Engineer: The target is L-idonate 5-dehydrogenase from Enterobacterales, with this sequence: MSNQQKITCKACFAFGEKDVRVAQRELEYSDREVLIKVECGGICGSDIHYYQHGRAGMSVLKHPMVVGHEFVGVVTKAPTGSALRVGQRVAVNPSQPCNACEYCLSGQQNLCSSMRFMGSAQFNPHVNGGFSEYVTATETQCIPYDTVSPR

The starting nanobody, numbered sequentially like the target, is: QVQLQESGGGLVQAGDSLRLSCTTSGSSLSDLNAGWFRQAPGEEREFGASISDYGETYYADSVKGRFTISRDNAKNTVYLQMNSLKAEDTAVYYCAAIPSYPSYYRRPEIYWGQGTQVTVSS

This is the structural model for those sequences.
């Protein structure tokens, strides 16, 4: 088990229908995760639905959730041996394959039967999104968008 | 490099139980998600069961309720307890594993064992 680290920051939570507020959060992460300082994000239809209705389709808010799934940021910590570097700008793929189901074990992660998605209430507990001062993500979720990087 | 070695296969009667083991080397099992696939003669390899590094389990419908997957990280071993075996469970059983945290610049590598034969006579 990697060591856990903690950071306290602010995030934008949906608390329920028409109740979106900035609140404090504690973010725990391991040495195997990338820590990202979020720079900006885009609002999508599902984010609006969580505000307007307390749900997006069949995904009903059952507790507060950080919203947002279209965001970019700067790497502030990366796993040892990672090709990602501190200061590197990344877009974050919000899809999180489980890496344990039949499809993931046969190399078909795009078909993952337990795919989680940042900023989604599909699962309970919900998966927190990217409208936060900091987020964590796996290396494979982090997509560099500065292809000419002075490493 | 991660290597997987299956053991525990054999010939049993329908209704019997059998326990397969998959021992990992070259990496700690705690860094891996692992599972079992099987292949009957003339058929494509099919999923049986899998277990994540945090203990979440997945089963194919054909084995659900009869097979139990478990892991012992201290022994670097994944187990498949197969109960109420049927003739249609006859197959070569393969252990498979992937890293729990794949690298951005390295594709996840799927590791396979050599297989162990399970034969269930009716």
């Amino acid at each position: 088990m990697s060591n856990q680290q903690k950071i306290t920051c602010k995030a934008c939570f949906a608390f329920g229908e028409k109740d979106v507020r900035v609140a404090q959060r504690e973010l725990e992460y391991s040495d195997r995760e990338v820590l990202i300082k979020v720079e900006c994000g885009g609002i999508c239809g599902s984010d609006i639905h969580y505000y307007q209705h307390g749900r997006a389709g069949m995904s009903v808010l059952k507790h507060p959730m950080v919203v947002g799934h279209e965001f970019v940021g700067v790497v502030t910590k990366a796993p040892t041996g990672s090709a990602l570097r501190v200061g590197q700008r990344v877009a974050v793929n919000p899809s999180q394959p489980c890496n344990a189901c039949e499809y993931c074990l046969s190399g078909q992660q795009n078909l993952c039967s337990s795919m989680r998605f940042m900023g989604s209430a599909q699962f309970n507990p919900h998966v927190n999104g990217g409208f936060s001062e900091y987020v964590t993500a796996t290396e494979t979720q982090c997509i560099p968008y500065d292809t000419v990087s002075p490493r | 490099q991660v290597q997987l070695q299956e053991s525990g296969g054999g010939l049993v009667q329908a209704g019997d139980s059998l326990r397969l083991s998959c021992t990992t080397s070259g990496s700690s099992l705690s860094d891996l998600n692992a599972g079992w696939f099987r292949q009957a003669p003339g058929e494509e390899r099919e999923f049986g069961a899998s277990i994540s590094d945090y203990g979440e389990t997945y089963y194919a419908d054909s084995v659900k309720g009869r097979f139990t997957i478990s892991r012992d990280n201290a022994k670097n071993t994944v187990y498949l307890q197969m109960n109420s075996l049927k003739a249609e469970d006859t197959a070569v059983y393969y252990c498979a594993a992937i890293p729990s945290y794949p690298s951005y610049y390295r594709r996840p590598e799927i590791y396979w064992g050599q297989g162990t034969q399970v034969t269930v006579s009716s």

Analyst: All structures and binding effects here are computed, not measured.

Engineer: How do D31W in CDR1 and I98L and Y105F in CDR3 affect binding?

Analyst: Predicted binding suffers. In the starting design, our parent for now, D31 forms a salt bridge with target R32, I98 rests against target N99, C104 and L105, and Y105 touches target A83. Tryptophan cannot supply that charge pairing, a plausible cost, but the variant has no reliable pose to inspect.

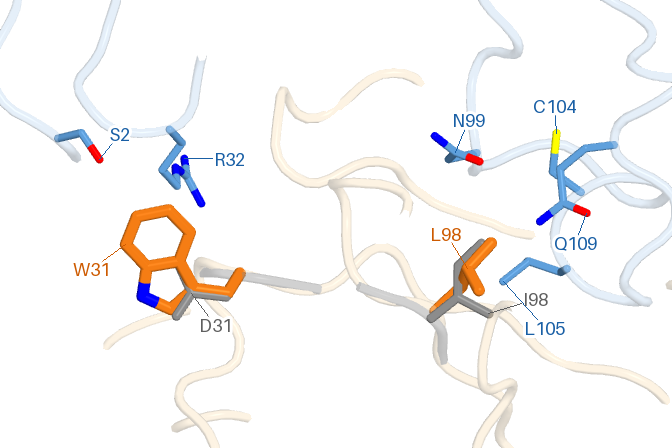
I98L and D31W near target R32, N99 and L105, with old side chains gray, new ones orange and target residues blue. Throughout, dashed lines are the polar contacts of just the one model drawn; the description keeps to bonds found in a majority of the models.

Engineer: Are Y58W in CDR2 and P102K and Y104F in CDR3 expected to increase affinity?

Analyst: No, a decrease is expected. The parent's Y58 lies against target A100 and C101, P102 against target N99 and T140, and Y104 against target E139 and C142 to P144. A larger ring or the loss of proline's rigidity could disturb that fit, though the variant's placement is uncertain.

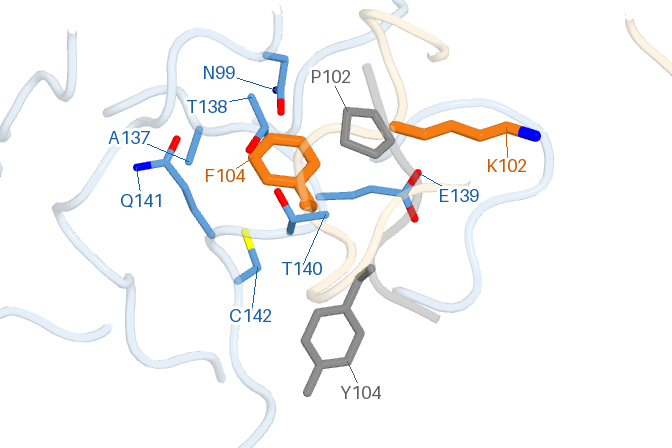
Y104F and P102K near target N99, E139 and T140.

Engineer: If the binder carried G35D in CDR1, Y58Q and CDR3's I110P, would it bind more strongly?

Analyst: No, it is predicted to weaken greatly, with no dependable pose. G35 grazes target L105, so aspartate may crowd a charge against a hydrophobic side chain. The variant also gives up Y58's ring and the isoleucine that meets target S106.

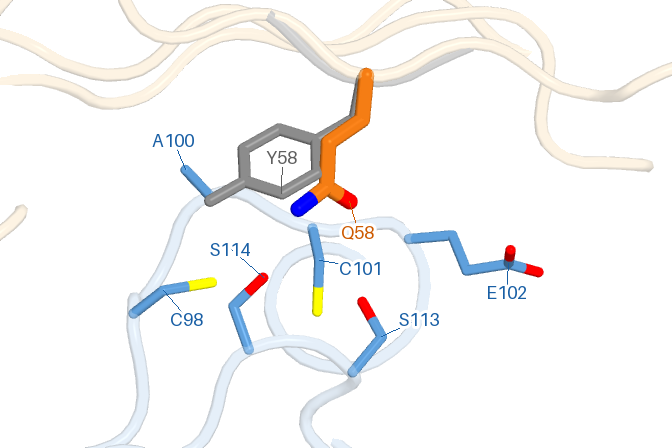
Y58Q near target A100 and C101.

Engineer: What is the effect of Y58K with S103T in CDR3?

Analyst: Computed binding suffers, and the pose is unresolved. S103 only brushes target E139 and T140, so I suspect position 58, where flexible, charged lysine seems a poor replacement for a ring on target A100 and C101.

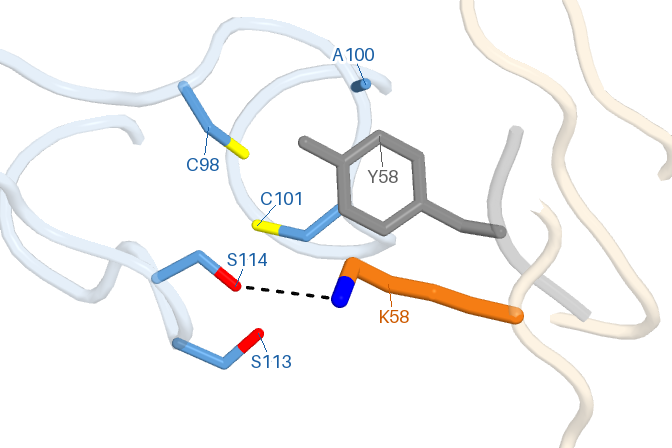
Y58K near target C98, A100 and C101.

Engineer: Should D53G in CDR2 and P99L in CDR3 raise affinity?

Analyst: No, a decrease is expected. Binder D53 just reaches target R32, and binder P99 just reaches target N99. Such faint contacts explain little, and the variant has no trustworthy pose. Adding glycine and removing proline may loosen both loops.

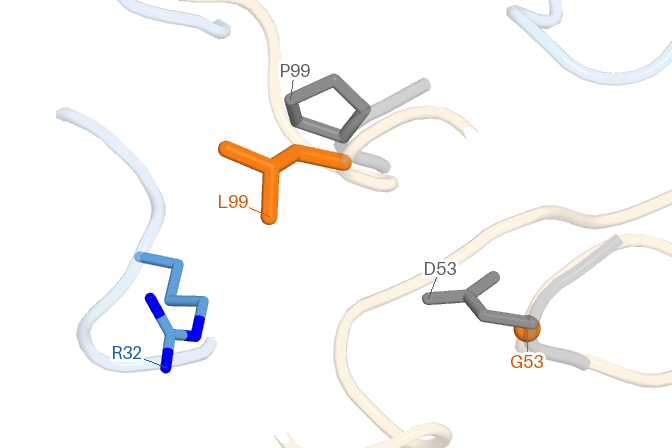
P99L and D53G, with target R32.

Engineer: Would S30P and D31N in CDR1, with Y101L in CDR3, strengthen binding?

Analyst: No, the prediction is that it would weaken. All three face target R32: S30 skims it, D31 pairs with its charge and Y101 lies against it. The pose becomes uncertain, perhaps because the arginine loses both an acid and an aromatic partner.

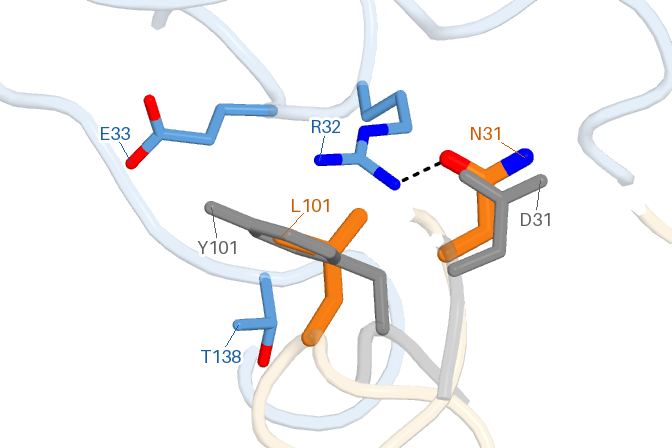
Y101L and D31N near target R32, E33 and T138.

Engineer: What do I98K and I110T, both in CDR3, do to binding?

Analyst: Predicted binding improves, and this variant becomes the parent. K98 keeps isoleucine's contacts with target N99, C104 and L105 and adds a hydrogen bond to the C104 backbone. T110 trades contact with target S106 for a hydrogen bond to the target's L105 backbone. Binder E109 also gains one to target Q109. This edge of the helix seems to suit side chains that combine a carbon surface with a hydrogen-bond donor.

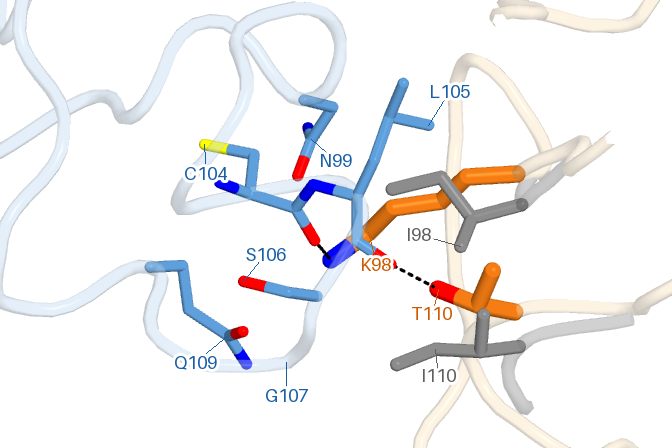
I98K and I110T near target N99, C104, L105 and S106.

Engineer: Are S103R, Y105S and P108G in CDR3 expected to increase affinity?

Analyst: Yes, an increase is expected, and all three carry forward. The pose shifts. Binder position 105 leaves target A83, and its serine meets target T138 while its backbone hydrogen-bonds to target N99 and Q109. Binder Y104 now reaches target Q96 and R116. R103 only grazes target T138, and position 108 has no lasting contact before or after. D31's salt bridge and K98's hydrogen bond disappear, so the gain may come from reseating the loop as a whole.

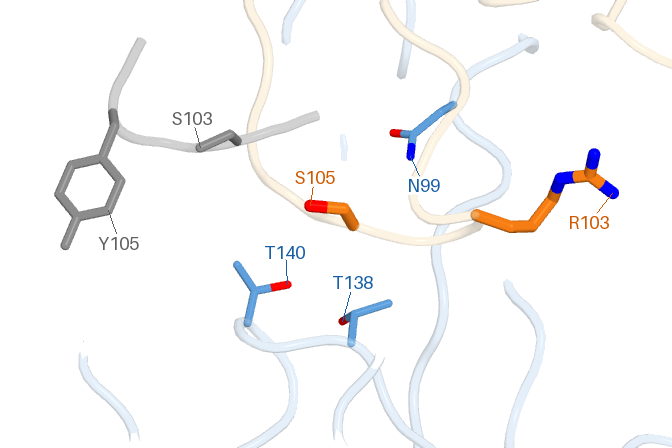
Y105S and S103R near target N99, T138 and T140, with the old binder overlaid on the new pose.

Engineer: With K98D, Y101D and R106H in CDR3, would binding get stronger?

Analyst: No, it is predicted to weaken sharply, leaving no credible pose. The parent's R106 hydrogen-bonds to target S95 and T140 and lies along P97 and Q109, a span histidine probably cannot cover. The short aspartates also replace K98 against target N99 and L105, and Y101 against target R32.

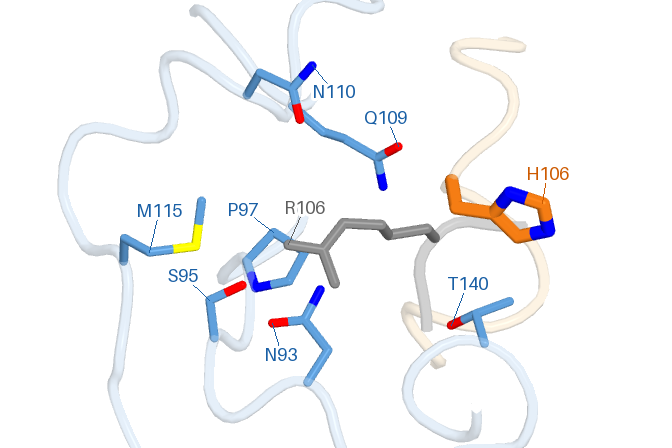
R106H near target S95, P97, Q109 and T140.

Engineer: How does binding respond to G35S, CDR2's S52T and R106N?

Analyst: It suffers in the prediction. Positions 35 and 52 still only brush target L105 and A100, respectively, but N106 retains none of arginine's contacts, probably for lack of reach. The binder shifts and Y58 leaves target A100 and C101. A new salt bridge from D53 to target R32 apparently fails to compensate.

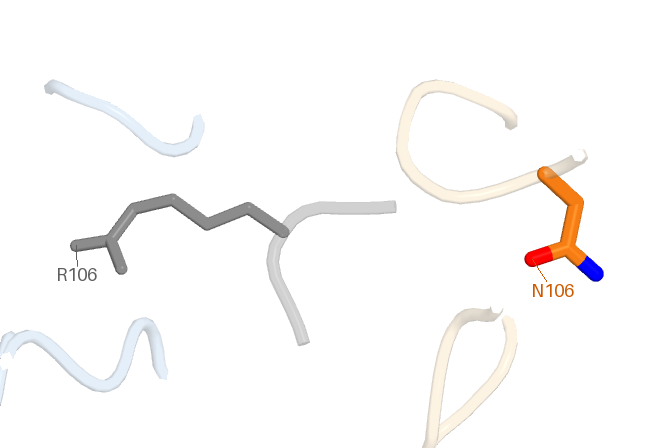
R106N, with the old binder overlaid on the new pose.

Engineer: Should Y101L with S105N increase affinity?

Analyst: No, a large decrease is expected. L101 still touches target R32, but N105 loses the serine's contact with target T138 and its backbone bonds to target N99 and Q109. As the pose moves, binder Y104 leaves target Q96 and R116, and binder R106 loses a bond to target S95. Asparagine may not fit this loop conformation, although leucine could share the blame.

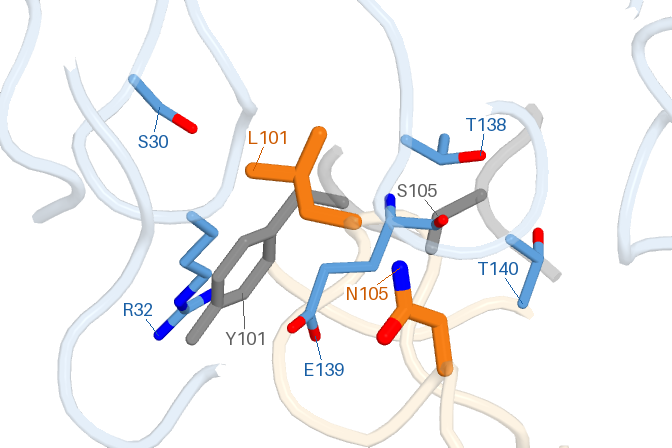
S105N and Y101L near target R32, T138 and T140, with the old binder overlaid on the new pose.

Engineer: If CDR3 carried P99D, Y104T and E109T, would binding strengthen?

Analyst: Yes, it is predicted to strengthen, making this the parent. Binder position 104 gives up target Q96, P97 and R116, and the threonine's backbone hydrogen-bonds to target E139. Binder D99, like the proline, hardly touches target N99, and position 109 stays without a steady contact. In the shifted pose, K98 trades target L105 for Q109, while D31 and D53 both form salt bridges with target R32. Those charge pairs may explain the gain, but no single substitution can be credited.

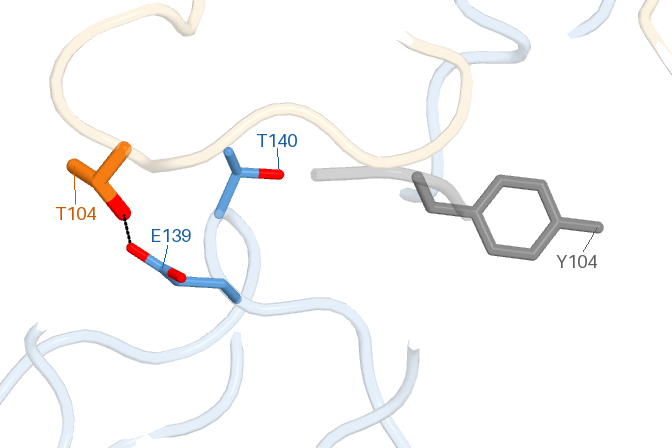
Y104T near target E139 and T140, with the old binder overlaid on the new pose.

Engineer: What is the effect of D53Q and Y58L in CDR2?

Analyst: Modelled binding suffers. Neutral Q53 loses the salt bridge to target R32, and L58 keeps target C101 but not A100, suggesting that leucine covers too little surface. Binder D99 picks up a salt bridge to that arginine, but CDR3 loses backbone bonds to target N99, E139 and Q109.

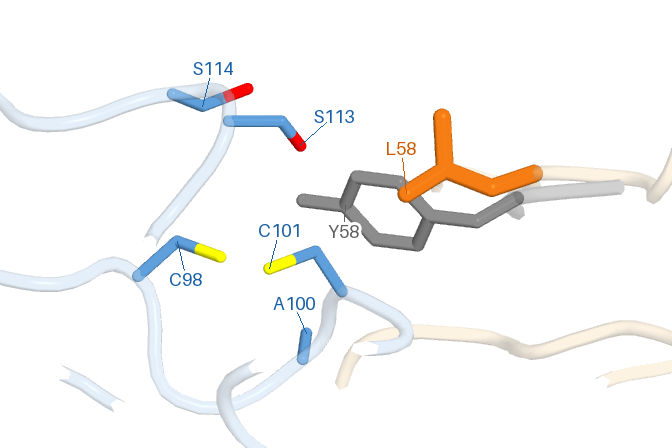
Y58L near target A100 and C101.

Engineer: Are R103T, T104Y and G108P expected to raise affinity?

Analyst: No, a decrease is expected. In this parent, R103 forms a salt bridge with target E139, hydrogen-bonds to the target's T80 backbone and lies along G81 and S82. Threonine keeps only a touch on E139. Binder Y104 adds contacts with target A83, T140 and C142, and position 108 remains marginal near target Q109. Backbone bonds to target N99 and Q109 also vanish, so the added aromatic surface seems not to repay the losses.

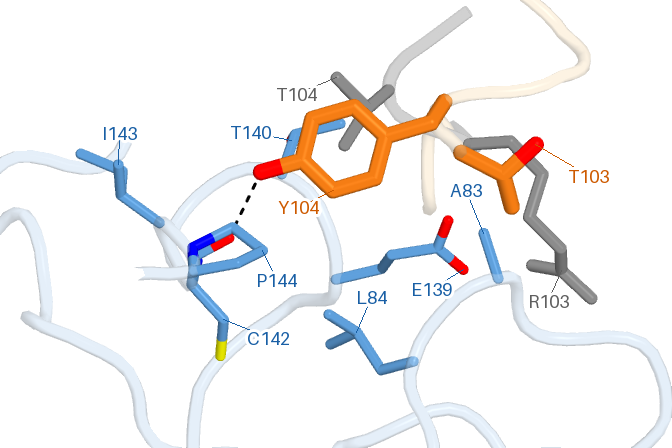
T104Y and R103T near target A83, E139, T140 and C142.

Engineer: Would N33S in CDR1, with D53G and Y101R, make binding stronger?

Analyst: No, it is predicted to be much weaker. S33 keeps the hydrogen bond to the target's N99 backbone and the contact with A100, but no longer packs against N99. G53 loses its salt bridge to target R32, and binder R101 leaves target T138 and puts a positive charge beside R32. The pose shifts and D31's bridge breaks too, consistent with repulsion, despite a new bridge between binder E56 and target R116.

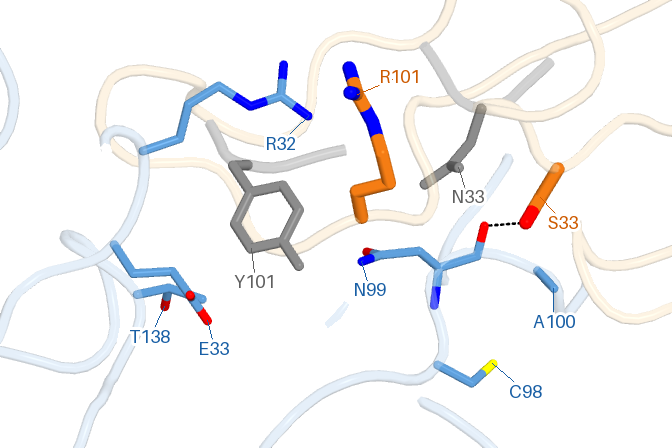
N33S and Y101R near target R32, N99 and A100.

Engineer: How do S52L and Y101S affect binding?

Analyst: Predicted binding suffers badly, and no pose is reliable. Serine cannot cover target R32 and T138 as the tyrosine does, and leucine may be too bulky where S52 skims target A100. Either could be responsible.

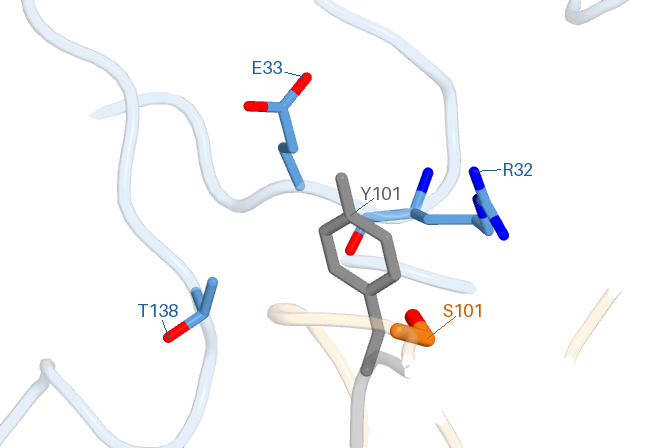
Y101S near target R32, E33 and T138.

Engineer: Should N33S and A34Y in CDR1, with T110P, increase affinity?

Analyst: No, a decrease is expected. S33 again keeps its hydrogen bond but loses packing against target N99, and Y34 grazes target L105 just as alanine does. P110 touches target L105, S106 and G107 but cannot donate threonine's hydrogen bond. K98 gains bonds to target N99 and Q109, yet D53's salt bridge, Y58's contact with target C101 and S100's backbone bond to target N99 all go.

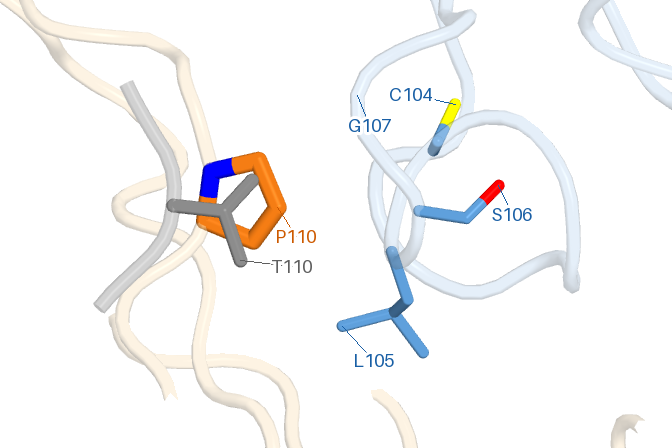
T110P near target L105, S106 and G107.

Engineer: Which design comes out best overall?

Analyst: The parent carrying I98K, P99D, S103R, Y104T, Y105S, P108G, E109T and I110T, all in CDR3. It is predicted to bind far better than the start, with a confidently modelled interface: QVQLQESGGGLVQAGDSLRLSCTTSGSSLSDLNAGWFRQAPGEEREFGASISDYGETYYADSVKGRFTISRDNAKNTVYLQMNSLKAEDTAVYYCAAKDSYPRTSRRGTTYWGQGTQVTVSS

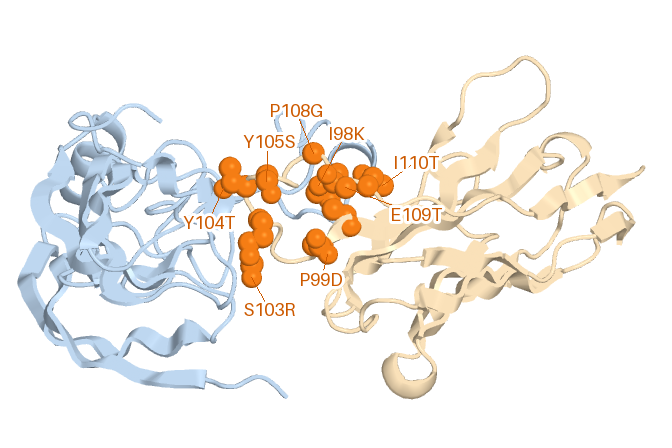
The final complex, with the target pale blue, the binder pale orange and side chains that differ from the start as orange spheres.

Engineer: What does this target want from a binder?

Analyst: The predictions favor acids at binder positions 31 and 53 and tyrosine at 101 around target R32, and arginine at 103 to pair with target E139. Along target N99 to C101, they favor binder N33 and S50 bonding to the backbone, with Y58 and P102 packed alongside. Framework F47 covers target E102, and F37 covers target L105 and S106. Nearby, lysine suits binder position 98, against target N99 and Q109, and threonine suits 110, where it bonds to the target's L105 backbone. CDR3 should keep a shape that lets the backbone of S100, T104 and R107 bond to target N99, E139 and Q109, respectively.

The predictions argue against placing positive charge beside target R32, removing the acids around it, replacing Y58 or Y101, or putting proline at binder position 110. Since substitutions always come in groups here, these preferences are inferences from combinations.